Designing a minibinder for a DUF2493 protein

The site on the DUF2493 domain-containing protein from Clostridiales Family XVII. Incertae Sedis poses a problem of mixed chemistry. Leucines and valines lie among arginines and glycine-containing loops, so a binder has to cover nonpolar surface while accommodating the charges and backbone groups beside it. The starting binder has 63 residues, with an N-terminal loop followed by three helices. However reasonable they look, all structures and binding effects here are computed, not measured.

Target sequence: MWRIIICGSRHWTDPAPIARVIQALPPDTVVITGGAPGADALAHRLALQRGLRTGVFPAAWATEGRRAGPLRNQRMLEAGADAVYAFRCPGASPGTDHMVRIARAAHVPVRVITPDLPEPQGDTPLTAR

Starting binder: QPVFYPYPLTIEAFEEKFRNDPDFRAFIKNKYQGPPDINLSDEEVLAIVRKDMLLVEDYLESQ

Co-folded model of the target and the binder:
Amino acid sequence: MWRIIICGSRHWTDPAPIARVIQALPPDTVVITGGAPGADALAHRLALQRGLRTGVFPAAWATEGRRAGPLRNQRMLEAGADAVYAFRCPGASPGTDHMVRIARAAHVPVRVITPDLPEPQGDTPLTAR
Amino acid sequence: QPVFYPYPLTIEAFEEKFRNDPDFRAFIKNKYQGPPDINLSDEEVLAIVRKDMLLVEDYLESQ
Repeated sequence: MWRIIICGSRHWTDPAPIARVIQALPPDTVVITGGAPGADALAHRLALQRGLRTGVFPAAWATEGRRAGPLRNQRMLEAGADAVYAFRCPGASPGTDHMVRIARAAHVPVRVITPDLPEPQGDTPLTAR
Repeated sequence: QPVFYPYPLTIEAFEEKFRNDPDFRAFIKNKYQGPPDINLSDEEVLAIVRKDMLLVEDYLESQ
């Protein structure tokens, strides 16, 4: 039985890259998330739609405050994982970055996935220097 | 210590369970409470959930 952590940005909106990961999993896989909006929520729904077992590690925001997210990530990893998939948007994503760091430090395989690039439009964007 | 809640797959069924199951409601609301200074109402939580569920539903319809 495979046990997979899926995490990512609360601003992640594209189901397609998450669905590609989920559809490739062995059928006896358990998908584990932190239950946040965005990547976690999409992954949870897509895993349920495929008929996989899904579990959530809730953060204890009311009792642990600012530490709740990192402590929940540590609990998720300590429960065991065969891999971590992180769907990371540009910009600040401290919960996702924390999970990636602790998973790598624990020698759990990590794959970081960024949003698909938008299809080019007719406009020429300003070039950053 | 994961929680294995069976989530309803449709928006209507989710909202019905959210309204009628106080343990499920508390679980869902806690998921959306971070950081500690953010206190979302039931309707604000449902709005976020609807957005995420519609993204999945629209994707599945496009397949």

Each mutation is made in the binder and judged against the working design, meaning the best one so far.

Problem: What does P to G at position 36, in the loop after the second helix, do?

Solution: The calculation is essentially indifferent, so proline stays. Neither residue keeps a contact with the target. Binder Q33 gains a backbone hydrogen bond to target W61, but no clear benefit follows.

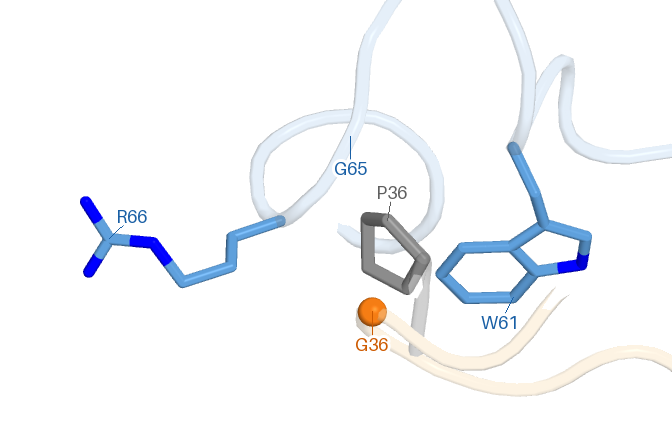
P to G at position 36, with the old side chain in gray, the new in orange, and target W61, G65 and R66 in blue. Here and below, any dashes link polar atoms that lie close in one sampled model; the text goes by what most predictions agree on, which may be fewer bonds.

Problem: How does L to E at position 9, in the N-terminal loop, fare?

Solution: Predicted stability hardly changes, and leucine is retained. Its packing against target L48 gives way to a backbone hydrogen bond with target R45. The polar gain may roughly offset the nonpolar loss.

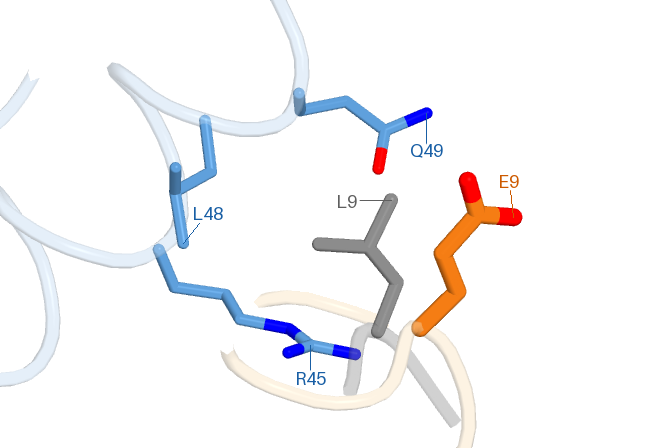
L to E at position 9, beside target R45, L48 and Q49.

Problem: What about Y to S at position 7, in the same loop?

Solution: This design comes out about level and is not adopted. Tyrosine rests against target H44 and L48, whereas serine holds no lasting contact. Neighbors appear to compensate: binder Y5 now meets target H44 and V56, and binder P8 meets target L48. Meanwhile, binder V3 and F27 lose their contacts with target P58 and V56, respectively.

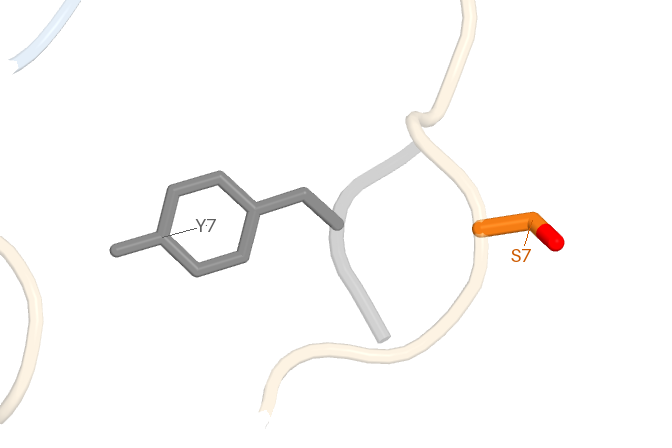
Y to S at position 7, with the old binder overlaid on the new pose and no target residue near enough to draw.

Problem: What follows from P to Q at loop position 36?

Solution: The calculation shows no real preference, leaving the working design unchanged. Glutamine finds no steady partner, and binder Q33 again gains a backbone hydrogen bond to target W61. At this stage, the position seems to tolerate quite different residues.

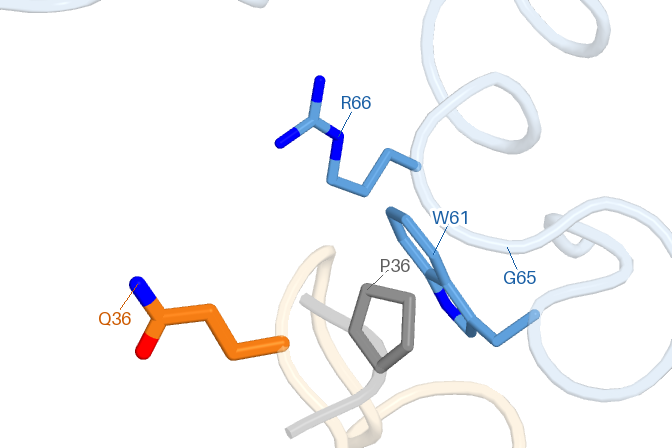
P to Q at position 36, with target W61, G65 and R66.

Problem: How does I to S at position 48, in the third helix, affect the complex?

Solution: It is predicted to stabilize the complex and enters the working design. Isoleucine lies against target P37, which serine only grazes. A smaller side chain might give that target loop room to settle, but the contacts alone do not explain the gain.

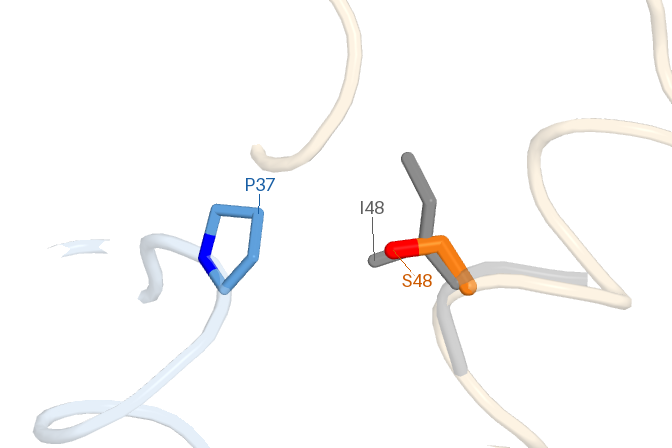
I to S at position 48, near target P37.

Problem: What happens with D to K at position 52, a turn farther along?

Solution: The calculation strongly disfavors it, so aspartate stays. Aspartate hydrogen-bonds to the backbone of target G38 and nestles against target A41 and L42. With lysine, the binder cannot be placed reliably. A short carboxylate can accept a hydrogen bond from a backbone amide and a long, positive lysine cannot, which may account for the loss.

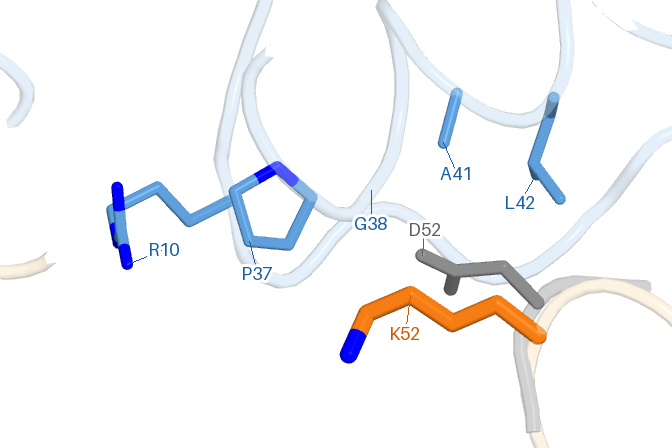
D to K at position 52, overlaid on the earlier pose, with target R10, P37, G38, A41 and L42.

Problem: What is the effect of L to H at position 60, late in the third helix?

Solution: Histidine is predicted to destabilize the complex and is dropped. Leucine packs against target Q49, while histidine hydrogen-bonds to it. Polar groups must give up bonds with water to pair with each other, so the new bond may be worth less than the packing it replaces.

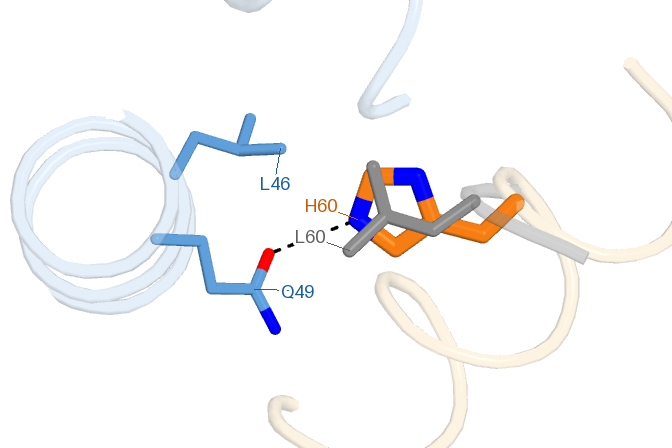
L to H at position 60, beside target L46 and Q49.

Problem: How does K to P at position 31, in the second helix, turn out?

Solution: Strongly favored by the calculation, proline joins S48 in the working design. Lysine touches target G35 and V56. Proline keeps the G35 contact and forms a backbone hydrogen bond with target R10. Binder Y32 also gains a backbone hydrogen bond to that arginine, along with packing against target A36, and binder P2 reaches target R3. The salt bridge between binder D37 and target R10 is lost. Proline restricts backbone motion and may hold this segment in a shape that suits the target's loops.

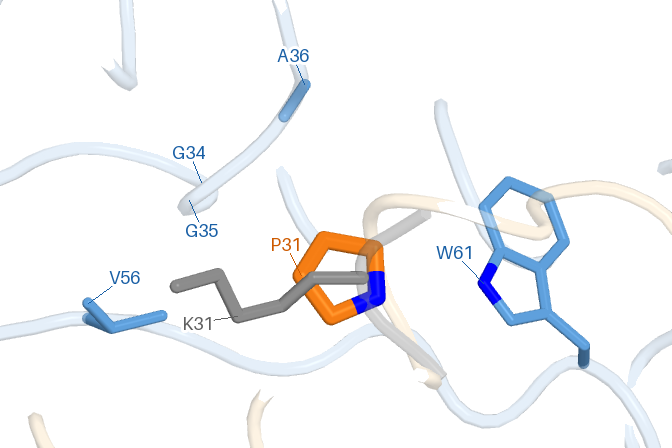
K to P at position 31, with target G34, G35, A36, V56 and W61.

Problem: What does L to P at position 60, in the third helix, do?

Solution: A large destabilization is predicted, and leucine remains. Leucine lies against target Q49, but the proline design yields no trustworthy arrangement to compare. Lacking an amide hydrogen, proline probably disrupts the helix here; its effect depends heavily on the local backbone.

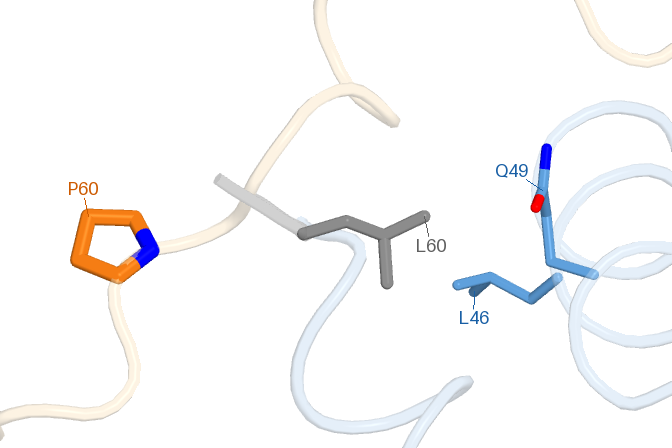
L to P at position 60, overlaid on the earlier pose, with target L46 and Q49.

Problem: What comes of F to W at position 27, in the second helix?

Solution: The calculation disfavors tryptophan, and it is not kept. Both rings contact target V56. Binder L9 and P31 gain packing against target L48 and A36, respectively, but binder Y32 loses its backbone hydrogen bond to target R10 and its contact with target A36. The larger ring may nudge the helix out of its preferred position.

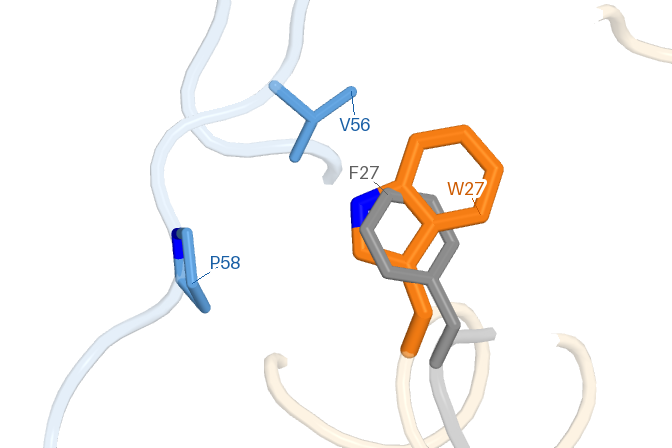
F to W at position 27, beside target V56 and P58.

Problem: How does L to F at position 55, in the third helix, fare?

Solution: It is heavily disfavored by the calculation and discarded. Leucine fits against target T13 and L42, whereas the phenylalanine design has no dependable placement. The rigid ring may be too bulky for this spot, although a clash is only an inference.

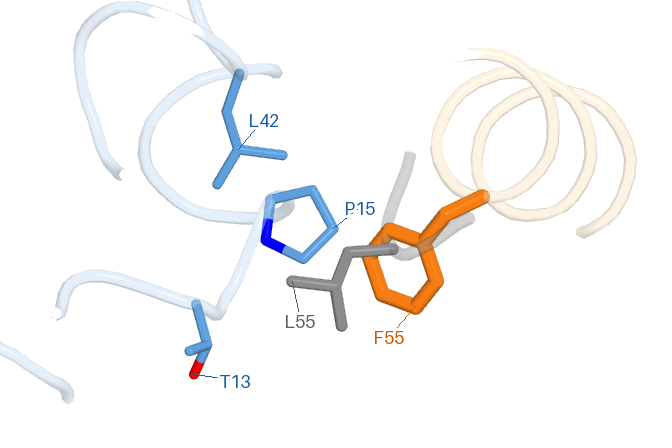
L to F at position 55, with target T13, P15 and L42.

Problem: What about P to R at position 2, near the binder's N terminus?

Solution: Arginine is predicted to destabilize the complex, so proline stays. Proline sits against target R3, I32, G55 and F57, while arginine merely brushes F57. Binder V3 and F4 also lose touch with target P58 and R53, respectively. A new hydrogen bond from binder Q1 to target R75 and added packing by binder Y7 and L9 do not make up the difference. A flexible, charged side chain seems a poor substitute for the compact ring.

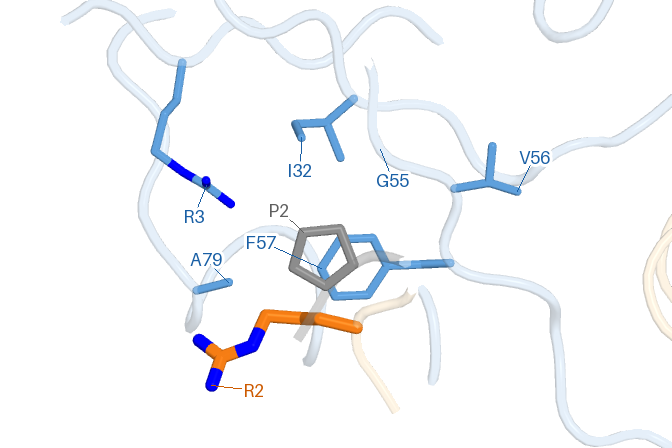
P to R at position 2, with target R3, I32, G55 and F57.

Problem: What is the result of Y to F at position 32, in the second helix?

Solution: The calculation favors phenylalanine, which is carried forward with P31 and S48. The ring still rests on target P37 but gives up its contact with target A36, and binder positions 31 and 32 both lose their backbone hydrogen bonds to target R10. Binder L9, P31 and Q33 gain packing against target L48, A36 and W61, respectively, while binder P35 leaves that tryptophan. Removing the hydroxyl may let the surrounding surfaces fit better, even at the cost of hydrogen bonds.

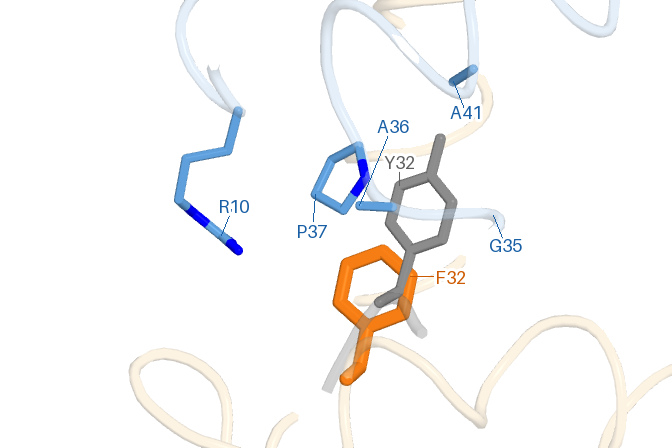
Y to F at position 32, with target R10, G35, A36, P37 and A41.

Problem: What does P to Y at position 2, in the N-terminal loop, do?

Solution: The complex is predicted to be much less stable, and the working design stands. Tyrosine hydrogen-bonds to target R3 and still touches target I32 and F57, but lacks proline's contact with target G55. Binder L9 also loses its backbone hydrogen bond to target Q49. Taken with the arginine design, this suggests that proline's shape and rigidity help seat the loop.

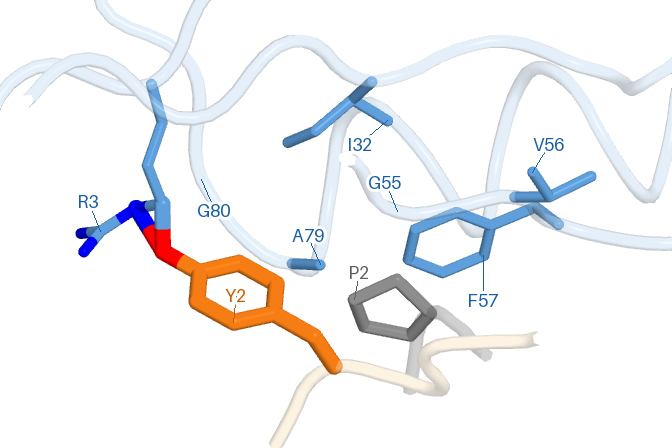
P to Y at position 2, with target R3, I32, G55 and F57.

Problem: How does L to F at position 9, in that same loop, turn out?

Solution: The calculation disfavors it by a wide margin, so leucine is kept. In the working design, leucine packs against target L48 and makes backbone hydrogen bonds to target R45 and Q49. Phenylalanine maintains none of these, and the binder shifts: its P2 leaves target I32, and its F4 leaves target V30 and R53. Since glutamate is tolerated in the starting design, the trouble may be the ring's bulk.

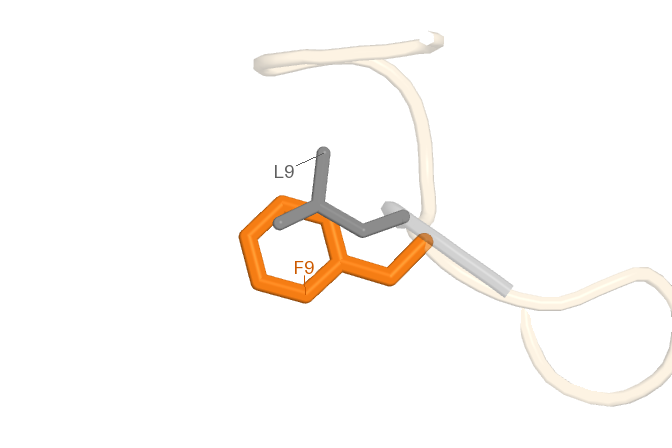
L to F at position 9, with the old binder overlaid on the new pose and no target residue near enough to draw.

Problem: What follows from D to E at position 52, in the third helix?

Solution: Glutamate is predicted to destabilize the complex and is set aside. It preserves the charge and the hydrogen bond to the backbone of target G38, but leans on target P37 instead of A41 and L42. As with lysine, a longer side chain seems to fit less well.

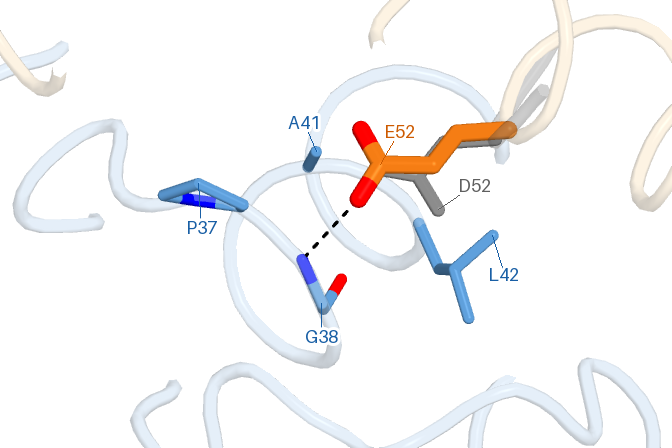
D to E at position 52, with target P37, G38, A41 and L42.

Problem: What happens with I to M at position 11, in the first helix?

Solution: Methionine is disfavored by the calculation, and isoleucine stays. Isoleucine only skims target R45, and methionine has no persistent contact. Binder L9 loses its backbone hydrogen bond to target Q49, suggesting that position 11 acts indirectly by supporting the neighboring loop.

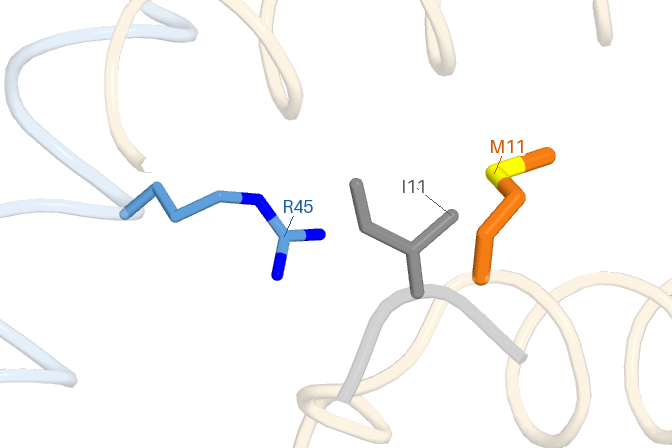
I to M at position 11, near target R45.

The best design overall combines I to S at position 48, K to P at position 31 and Y to F at position 32. The calculation strongly favors it over the start and models its interface with confidence.

Final binder: QPVFYPYPLTIEAFEEKFRNDPDFRAFIKNPFQGPPDINLSDEEVLASVRKDMLLVEDYLESQ

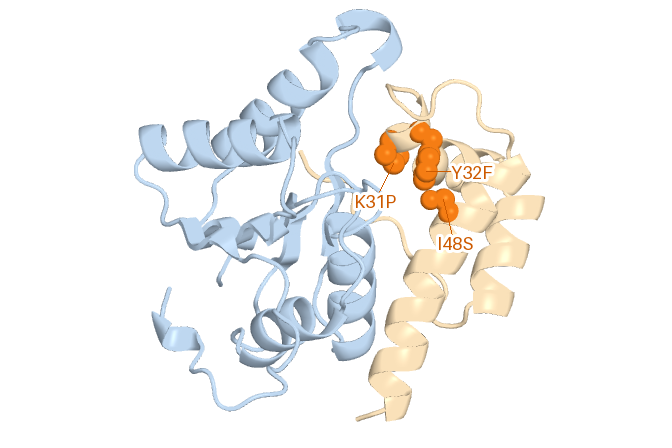
The whole final complex, with the target in pale blue, the binder in pale orange and the mutated side chains as orange spheres.

Against this target, the predictions favor an N-terminal loop lying along the target's strands, with a compact proline at position 2, binder V3 paired backbone to backbone with target V56, and binder F4 packed alongside. Leucine at position 9 meets the target helix, apparently supported by isoleucine at 11. In the second helix, they favor phenylalanine at 27, proline at 31 and phenylalanine at 32, facing target V56 and the loop from G35 to P37. In the third, they favor a small serine at 48, a short aspartate at 52 for the backbone of target G38, and leucines at 55 and 60. Binder V56 and Y59 add to that face, though they are untested.

The predictions argue against larger rings at positions 9, 27 and 55, longer side chains at 52, arginine or tyrosine at 2, and histidine or proline at 60. On the whole, they favor side chains of well-matched size and shape, and an added hydrogen bond is no assurance of better predicted binding.